Mutational analysis of a nanobody designed against a LysM domain protein

The target was a LysM peptidoglycan-binding domain-containing protein from Actinomycetes, and the sequence used may represent a single domain of it.

Target sequence: MATPRASDDEGVVVMPGDTLWSIAASRSGPFASDLDIALEWPKWYAANKTTIGEDPAVLHPGQVLKPPPRT

The site lay mainly on the target's helices and extended onto neighbouring loops. The binder was a 123-residue nanobody (VHH).

Starting sequence: DVQLVESGGGLVQPGGSLRLSCAASGFTFSTYLMGWFRQAPGKEREFIGAISSSGRYTFYAISEKGRFTISRDNSKNTLYLQMNSLRPEDTAVYYCAKFGDADDDDDDVYVYWGQGTLVTVSS

This is the structural model for those sequences.
Amino acid sequence: MATPRASDDEGVVVMPGDTLWSIAASRSGPFASDLDIALEWPKWYAANKTTIGEDPAVLHPGQVLKPPPRT
Amino acid sequence: DVQLVESGGGLVQPGGSLRLSCAASGFTFSTYLMGWFRQAPGKEREFIGAISSSGRYTFYAISEKGRFTISRDNSKNTLYLQMNSLRPEDTAVYYCAKFGDADDDDDDVYVYWGQGTLVTVSS
């Protein structure tokens, strides 16, 4: 609850401790199920693969991730 | 097009082990993030874990720590799930999943499911 999201319409700046899971969870609302998040974080990975690289578990603070296309 | 065919399910005793396979076709398997999910009767589909396109990096849902191991063989277009120390609560249909975009394209992110393979853990 202490992870503010300042860039909710252009992109998300990676903060220390962020993961694709936590970023996807924060964009999915407070009642998102684990399944909702599990289906969302790979969309973030795919949209940002060139920035993130091969290991989806490694994010660097200061990276800017674009939100995935809505479907 | 995309086909994912899970196999290796069956009846197993508690404490036992089982290896599931997922044969993939219709896409360039070696370029996609892949994962495993399961669905127990009357429950929501549950994420087990995922593996990077090369197979070098894996990550798992916290609840499955230590008992399940995901691997892949890109030369055989096959994804694997090794399950150890099985419990009756592991009874479910297990699904192979193809995640999103390959290569550098900003293609849509799409999760494609196989038909599933049933694992029954019963004494």

Residues are numbered sequentially along each chain, without an antibody numbering scheme. At the outset, the binder's framework residues Phe37, Phe47 and Trp113 covered a hydrophobic patch formed by target Trp21, Leu35, Ala38 and Leu39. From the complementarity-determining regions (CDRs), Leu33, Ala50 and Phe59 gathered around target Trp41, Phe99 rested on target Pro42, and Ser54 and Tyr57 met the acidic target loop at Glu54 and Asp55. All structures and binding outcomes described here were predicted by a computational model, and none was measured. Each trial modified the working design, meaning the best sequence up to that point.

1. S53K, in CDR2, was predicted to weaken binding and was discarded. Lysine, like the original serine, only grazed target Glu54, so its positive charge found no salt bridge there. Elsewhere, binder Phe59 gained contact with target Ala57 and binder Asp103 paired with target Lys49, leaving the decline without an evident cause.

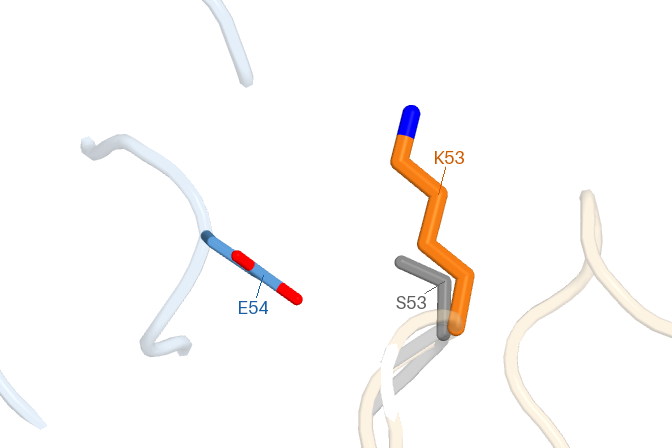
S53K beside target Glu54, with the old side chain in gray, the new one in orange and the target in blue. The close-ups each come from a single predicted structure, whose polar contacts are dashed; some don't hold up in repeat predictions, and the text doesn't count them.

2. F99T, in CDR3, made the nanobody far less likely to bind, by the model, and was rejected. Phe99 had lain against target Pro42, whereas the threonine variant could not be placed reliably on the target. Aromatic rings stack well on proline, and a small polar side chain probably could not replace that surface.

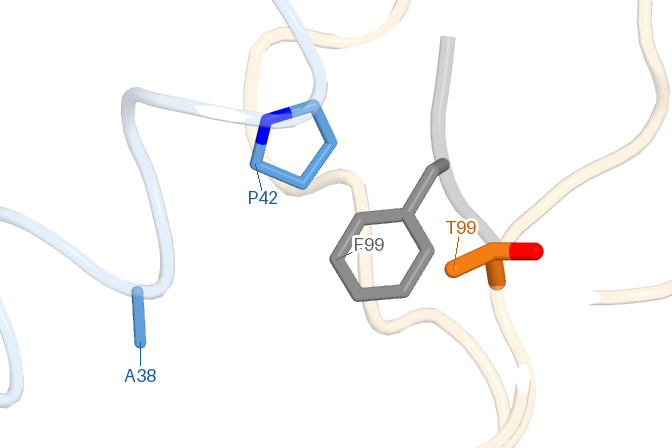
F99T with target Ala38 and Pro42.

3. Y57D/F99Y/V109W came out far behind the starting design in the prediction. Binder Tyr57 had contacted target Glu54 and Asp55, Phe99 had covered target Pro42, and Val109 in CDR3 had lacked a stable partner. The mutant yielded no dependable complex. An aspartate may have been repelled by the acidic loop, but its effect could not be separated from those of the other mutations.

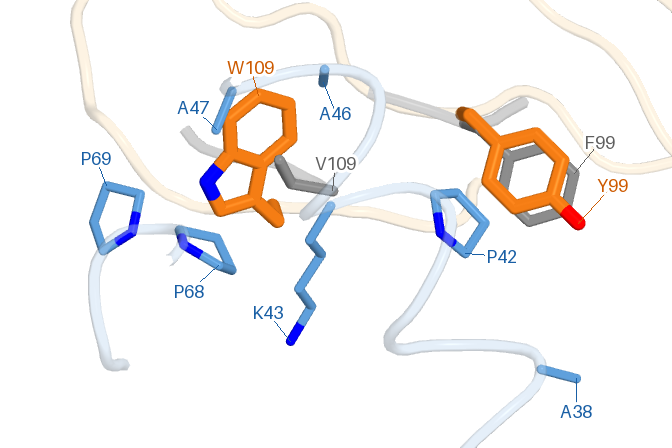
V109W and F99Y near target Ala38, Pro42, Lys43, Pro68 and Pro69.

4. S53I/D106N/V109W left predicted binding essentially unchanged, and the starting design was retained. Ile53 remained at the margin of target Glu54, and CDR3 position 106 made no lasting contact as either residue. Trp109, unlike valine, reached target Lys43, Ala47, Pro68 and Pro69, while binder Ser52 and Asp103 engaged target Glu54 and Lys49, respectively. These additional contacts brought no net benefit in this combination.

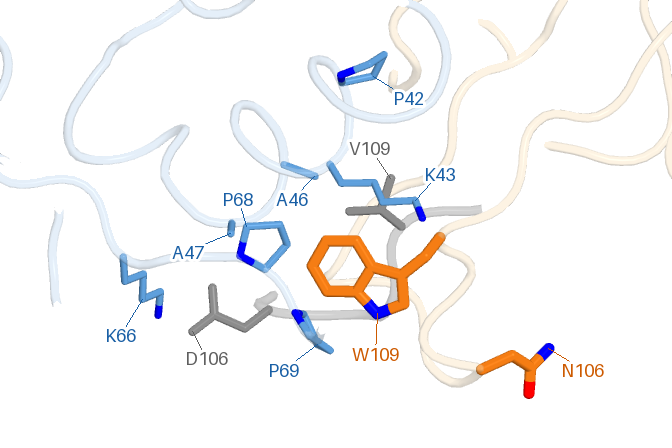
V109W and D106N near target Lys43, Ala47, Lys66, Pro68 and Pro69.

5. V109Y was predicted to strengthen binding and entered the working design. Where valine had made no steady contact, tyrosine lay against target Lys43, Ala46, Pro68 and Pro69. Alanine, proline and the aliphatic stem of lysine offer a largely nonpolar surface, which the longer aromatic side chain presumably helped to bury.

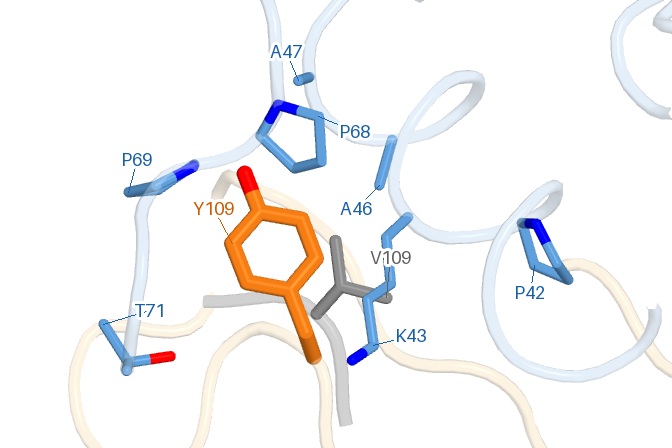
V109Y with target Lys43, Ala46, Pro68, Pro69 and their neighbours.

6. With S52H/G100N/D108Y, the nanobody fell far behind the new working design in the prediction, and the set was dropped. Binder Ser52, Gly100 and Asp108 had only brushed target Glu54, Ala46 and Thr71, respectively. All three replacements were larger, so crowding was plausible, but the modelled complex was too uncertain to locate the problem.

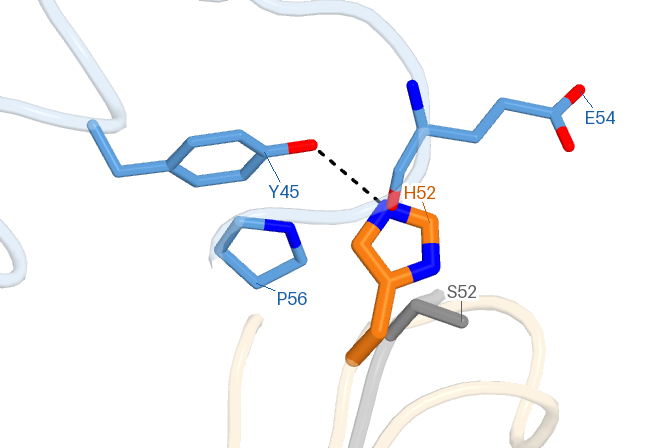
S52H with target Tyr45, Glu54 and Pro56.

7. L33F/D101E/Y109V was predicted to weaken binding greatly and was not kept. In the working design, Leu33 of CDR1 touched target Trp41, Asp101 of CDR3 formed a salt bridge with target Lys49, and Tyr109 covered the surface around target Lys43. No reliable binding arrangement emerged for the mutant. Reverting position 109 undid the earlier gain, although the share of each mutation remained unknown.

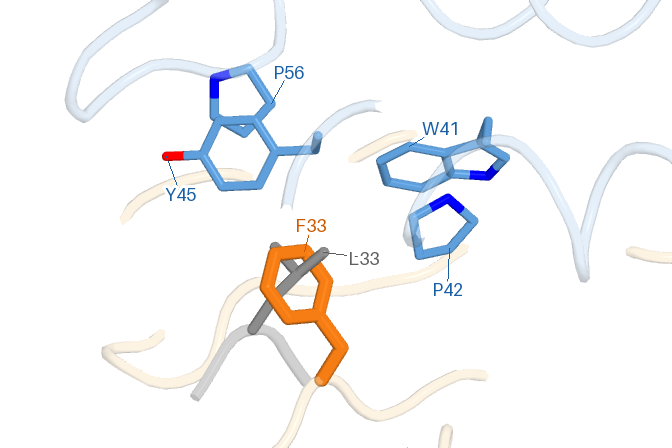
L33F with target Trp41, Pro42, Tyr45 and Pro56.

8. D108F came out level in the prediction and was not adopted. The CDR3 aspartate had barely reached target Thr71, and phenylalanine found no consistent partner. A hydrophobic ring apparently offered little at a position so peripheral to the interface.

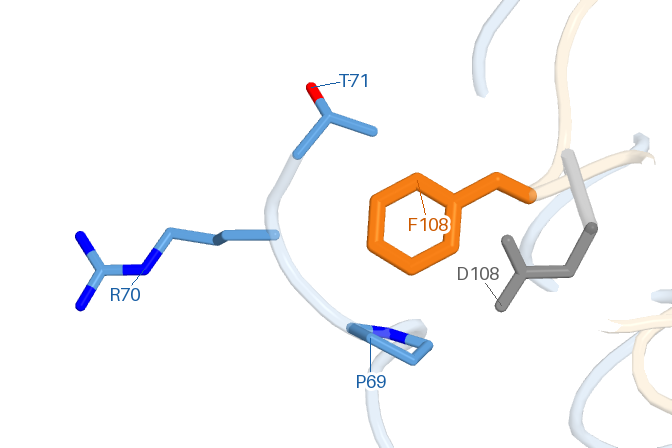
D108F with target Pro69, Arg70 and Thr71.

9. After L33M, the nanobody was about as likely to bind as before, by the model, so leucine stayed. Methionine preserved the contact with target Trp41 and extended to Pro42 and Tyr45. Either aliphatic side chain seemed adequate beside the tryptophan, and the wider reach conferred no clear advantage.

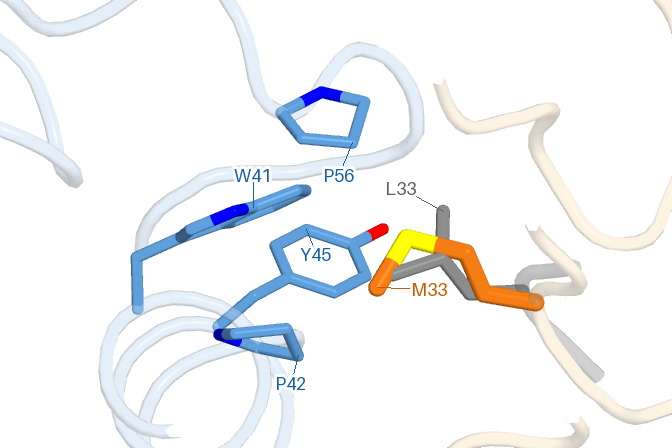
L33M with target Trp41, Pro42, Tyr45 and Pro56.

10. S53Q came out ahead in the prediction and was carried forward alongside V109Y. Ser53 had no persistent contact in the working design, whereas Gln53 made a backbone hydrogen bond with target Glu54. Binder Ser54 gained a similar bond, and binder Asp103 formed a salt bridge with target Lys49. The neutral amide may have settled CDR2 against the acidic loop in a way that lysine and isoleucine had not.

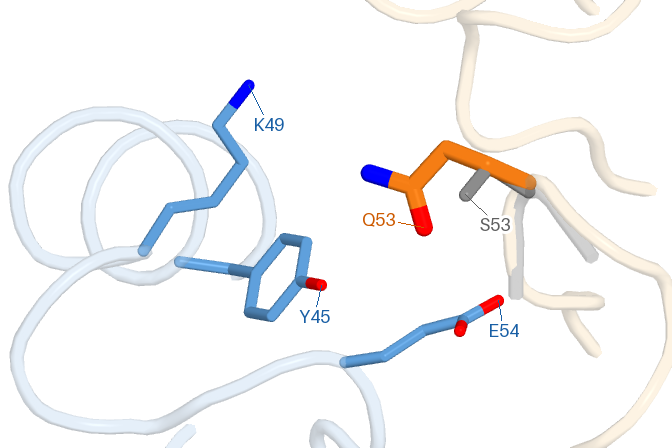
S53Q with target Tyr45, Lys49 and Glu54.

11. V111T, in CDR3, made no appreciable difference to predicted binding, and the working design stood. Valine by then only skimmed target Leu39, while threonine packed against it. The two residues share a branched shape and both carry a methyl group, which probably made them interchangeable here.

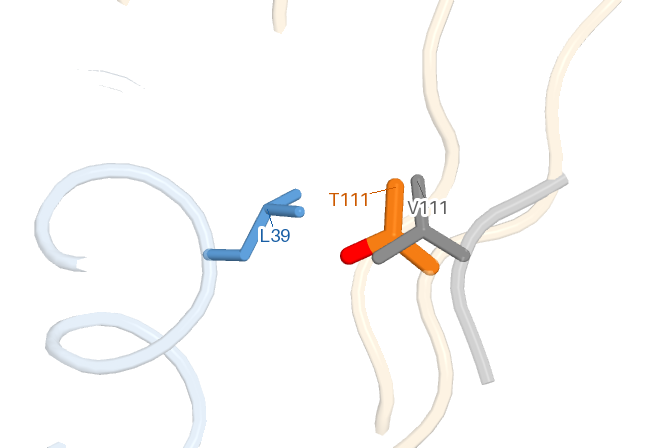
V111T with target Leu39.

12. D105L/Y110E/V111T made the nanobody more likely to bind, by the model, and all three CDR3 mutations were retained. Asp105 had lacked a steady contact, but leucine settled against target Lys43, Ala46, Ala47 and Pro69. Position 110 remained without a stable partner, and Thr111 again closed on target Leu39. Binder Phe59 gained target Ala57, while binder Tyr109 lost target Ala46 and both salt bridges to target Lys49 disappeared. Nonpolar burial by Leu105 was a plausible source of the gain, but that mutation was never tested alone.

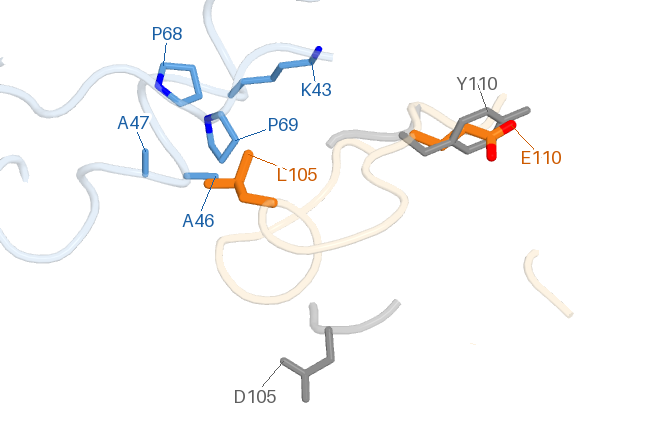
D105L and Y110E with target Lys43, Ala46, Ala47, Pro68 and Pro69, the old binder superimposed on the new pose.

13. S52K/F99I/A102W was predicted to weaken binding sharply and was rejected. Binder Ser52 had hydrogen-bonded to target Glu54, Phe99 had rested on target Pro42, and Ala102 had lightly touched target Ala46. The model gave no trustworthy placement for the mutant. Loss of the ring at position 99 echoed trial 2, though the two bulkier substitutions could also have contributed.

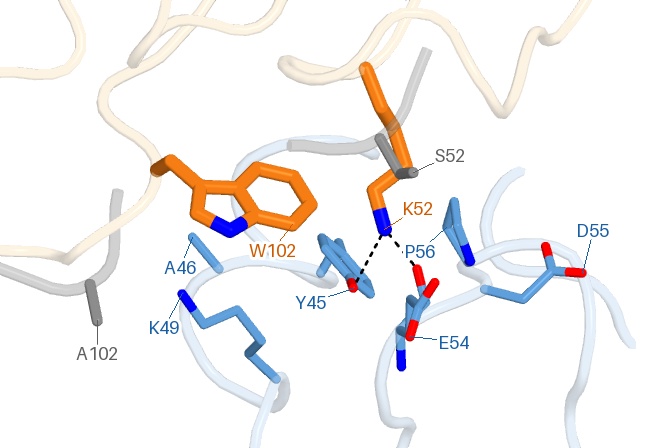
S52K and A102W near target Tyr45, Ala46, Lys49 and Glu54.

14. The reversion Y109V came out behind in the prediction, so tyrosine was kept. Tyr109 had packed against target Lys43, whereas valine made only glancing contact with Lys43 and Thr71. Binder Leu105, Leu33 and Phe59 also lost their respective contacts with target Lys43, Tyr45 and Ala57, although binder Asp101 and Ala102 picked up target Lys49 and Ala46. The tyrosine thus appeared useful even with Leu105 occupying the same surface.

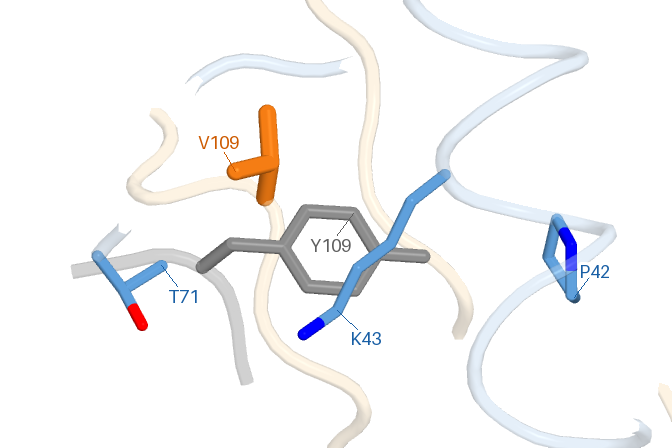
Y109V with target Pro42, Lys43 and Thr71.

15. S54N/D101I/Y109F left the nanobody much less likely to bind, by the model, and was set aside. Asn54 lost the hydrogen bonds that serine had made to target Glu54, binder Ser52 also released that glutamate, and binder Leu33 parted from target Tyr45. Ile101, like the aspartate, only grazed the target, while Phe109 spread from target Lys43 onto Ala46, Ala47, Pro68 and Pro69. Disruption of the CDR2 hydrogen bonds may have outweighed this broader packing, although no mutation was isolated.

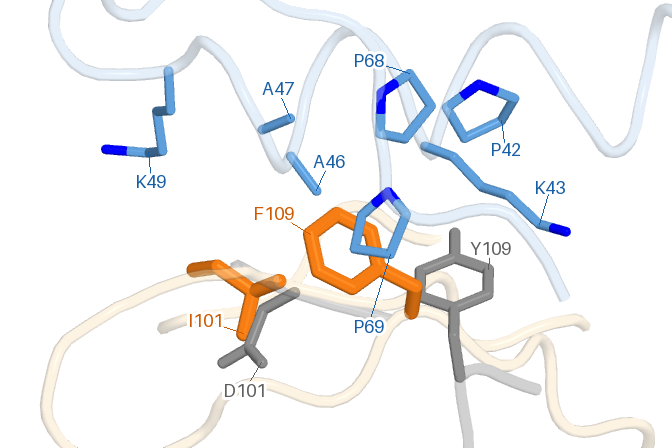
Y109F and D101I near target Lys43, Ala46, Lys49, Pro68 and Pro69.

16. The reversion Q53S was predicted to weaken binding, and glutamine remained. In the working design, Gln53 hydrogen-bonded to target Tyr45 in addition to its backbone bond with Glu54, and serine did neither. Binder Ser52 lost target Glu54 and binder Leu33 lost target Tyr45, suggesting that glutamine supported the surrounding interface. New contacts, including salt bridges from binder Arg56 and Asp101 to target Glu54 and Lys49, did not compensate.

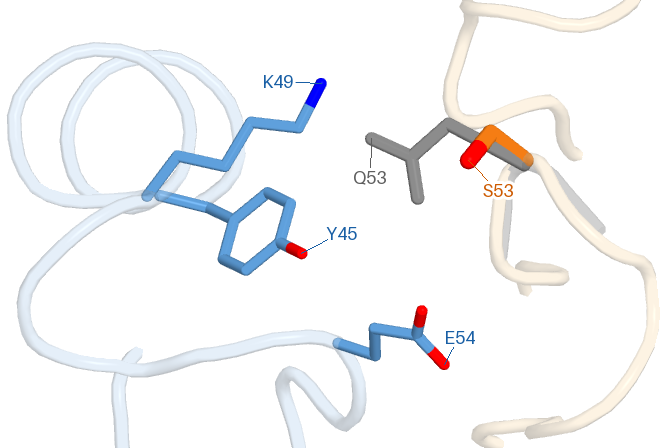
Q53S with target Tyr45, Lys49 and Glu54.

17. T111N came out far behind in the prediction and was discarded. Threonine had packed against target Leu39, which asparagine scarcely touched. Binder Leu33 and Phe59 lost target Tyr45 and Ala57, and Gln53 lost its backbone bond to target Glu54, although the salt bridges to target Lys49 returned and binder Tyr109 regained target Pro69. Since valine and threonine had performed alike, this position probably needed a compact, methyl-bearing side chain against the leucine.

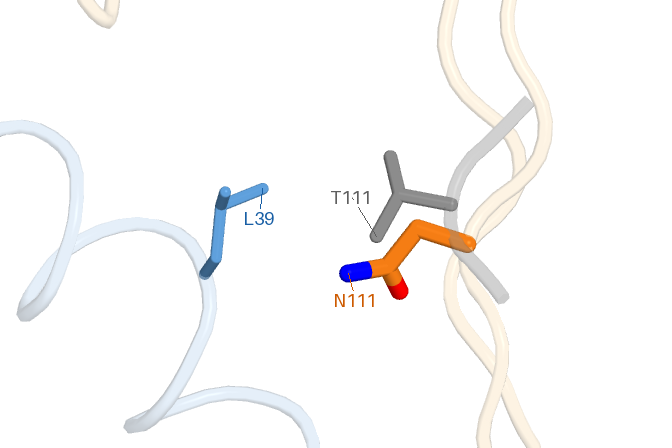
T111N with target Leu39.

The best design overall was that of trial 12, which carried S53Q/D105L/V109Y/Y110E/V111T. It came out far ahead of the starting nanobody in the prediction, and its interface was modelled with confidence.

Final sequence: DVQLVESGGGLVQPGGSLRLSCAASGFTFSTYLMGWFRQAPGKEREFIGAISQSGRYTFYAISEKGRFTISRDNSKNTLYLQMNSLRPEDTAVYYCAKFGDADDLDDDYETYWGQGTLVTVSS

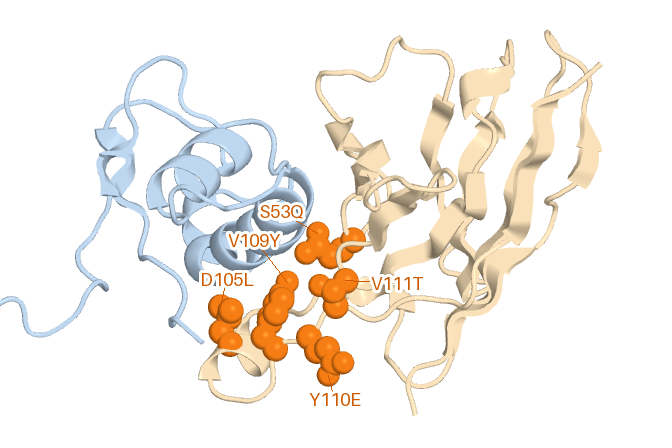
The final complex, with the target in pale blue, the binder in pale orange and the side chains that differ from the start as orange spheres.

Taken together, the predictions favored a binder that covered the target's helices with nonpolar side chains. Framework Phe37, Phe47 and Trp113 occupied the patch around target Ala38 and Leu39, and Ala50 and Phe59 flanked target Trp41, though none of these was varied. Among the tested binder positions, the model preferred phenylalanine at 99 against target Pro42, and accepted leucine or methionine at 33 against target Trp41 and valine or threonine at 111 beside target Leu39. The surface around target Lys43 was best served by tyrosine at 109, joined by leucine at 105 as part of a combined change. At target Tyr45 and Glu54, the favored partners were the neutral hydrogen-bonding residues Ser52, Gln53 and Ser54, with the clearest evidence for the glutamine.

The predictions argued against threonine at binder position 99, asparagine at 111, valine at 109 and lysine or serine at 53. Larger residues at 52 and 54 were also suspect, although they appeared only alongside other mutations. Salt bridges to target Lys49 were dispensable, and additional contacts alone were an unreliable guide to stronger predicted binding.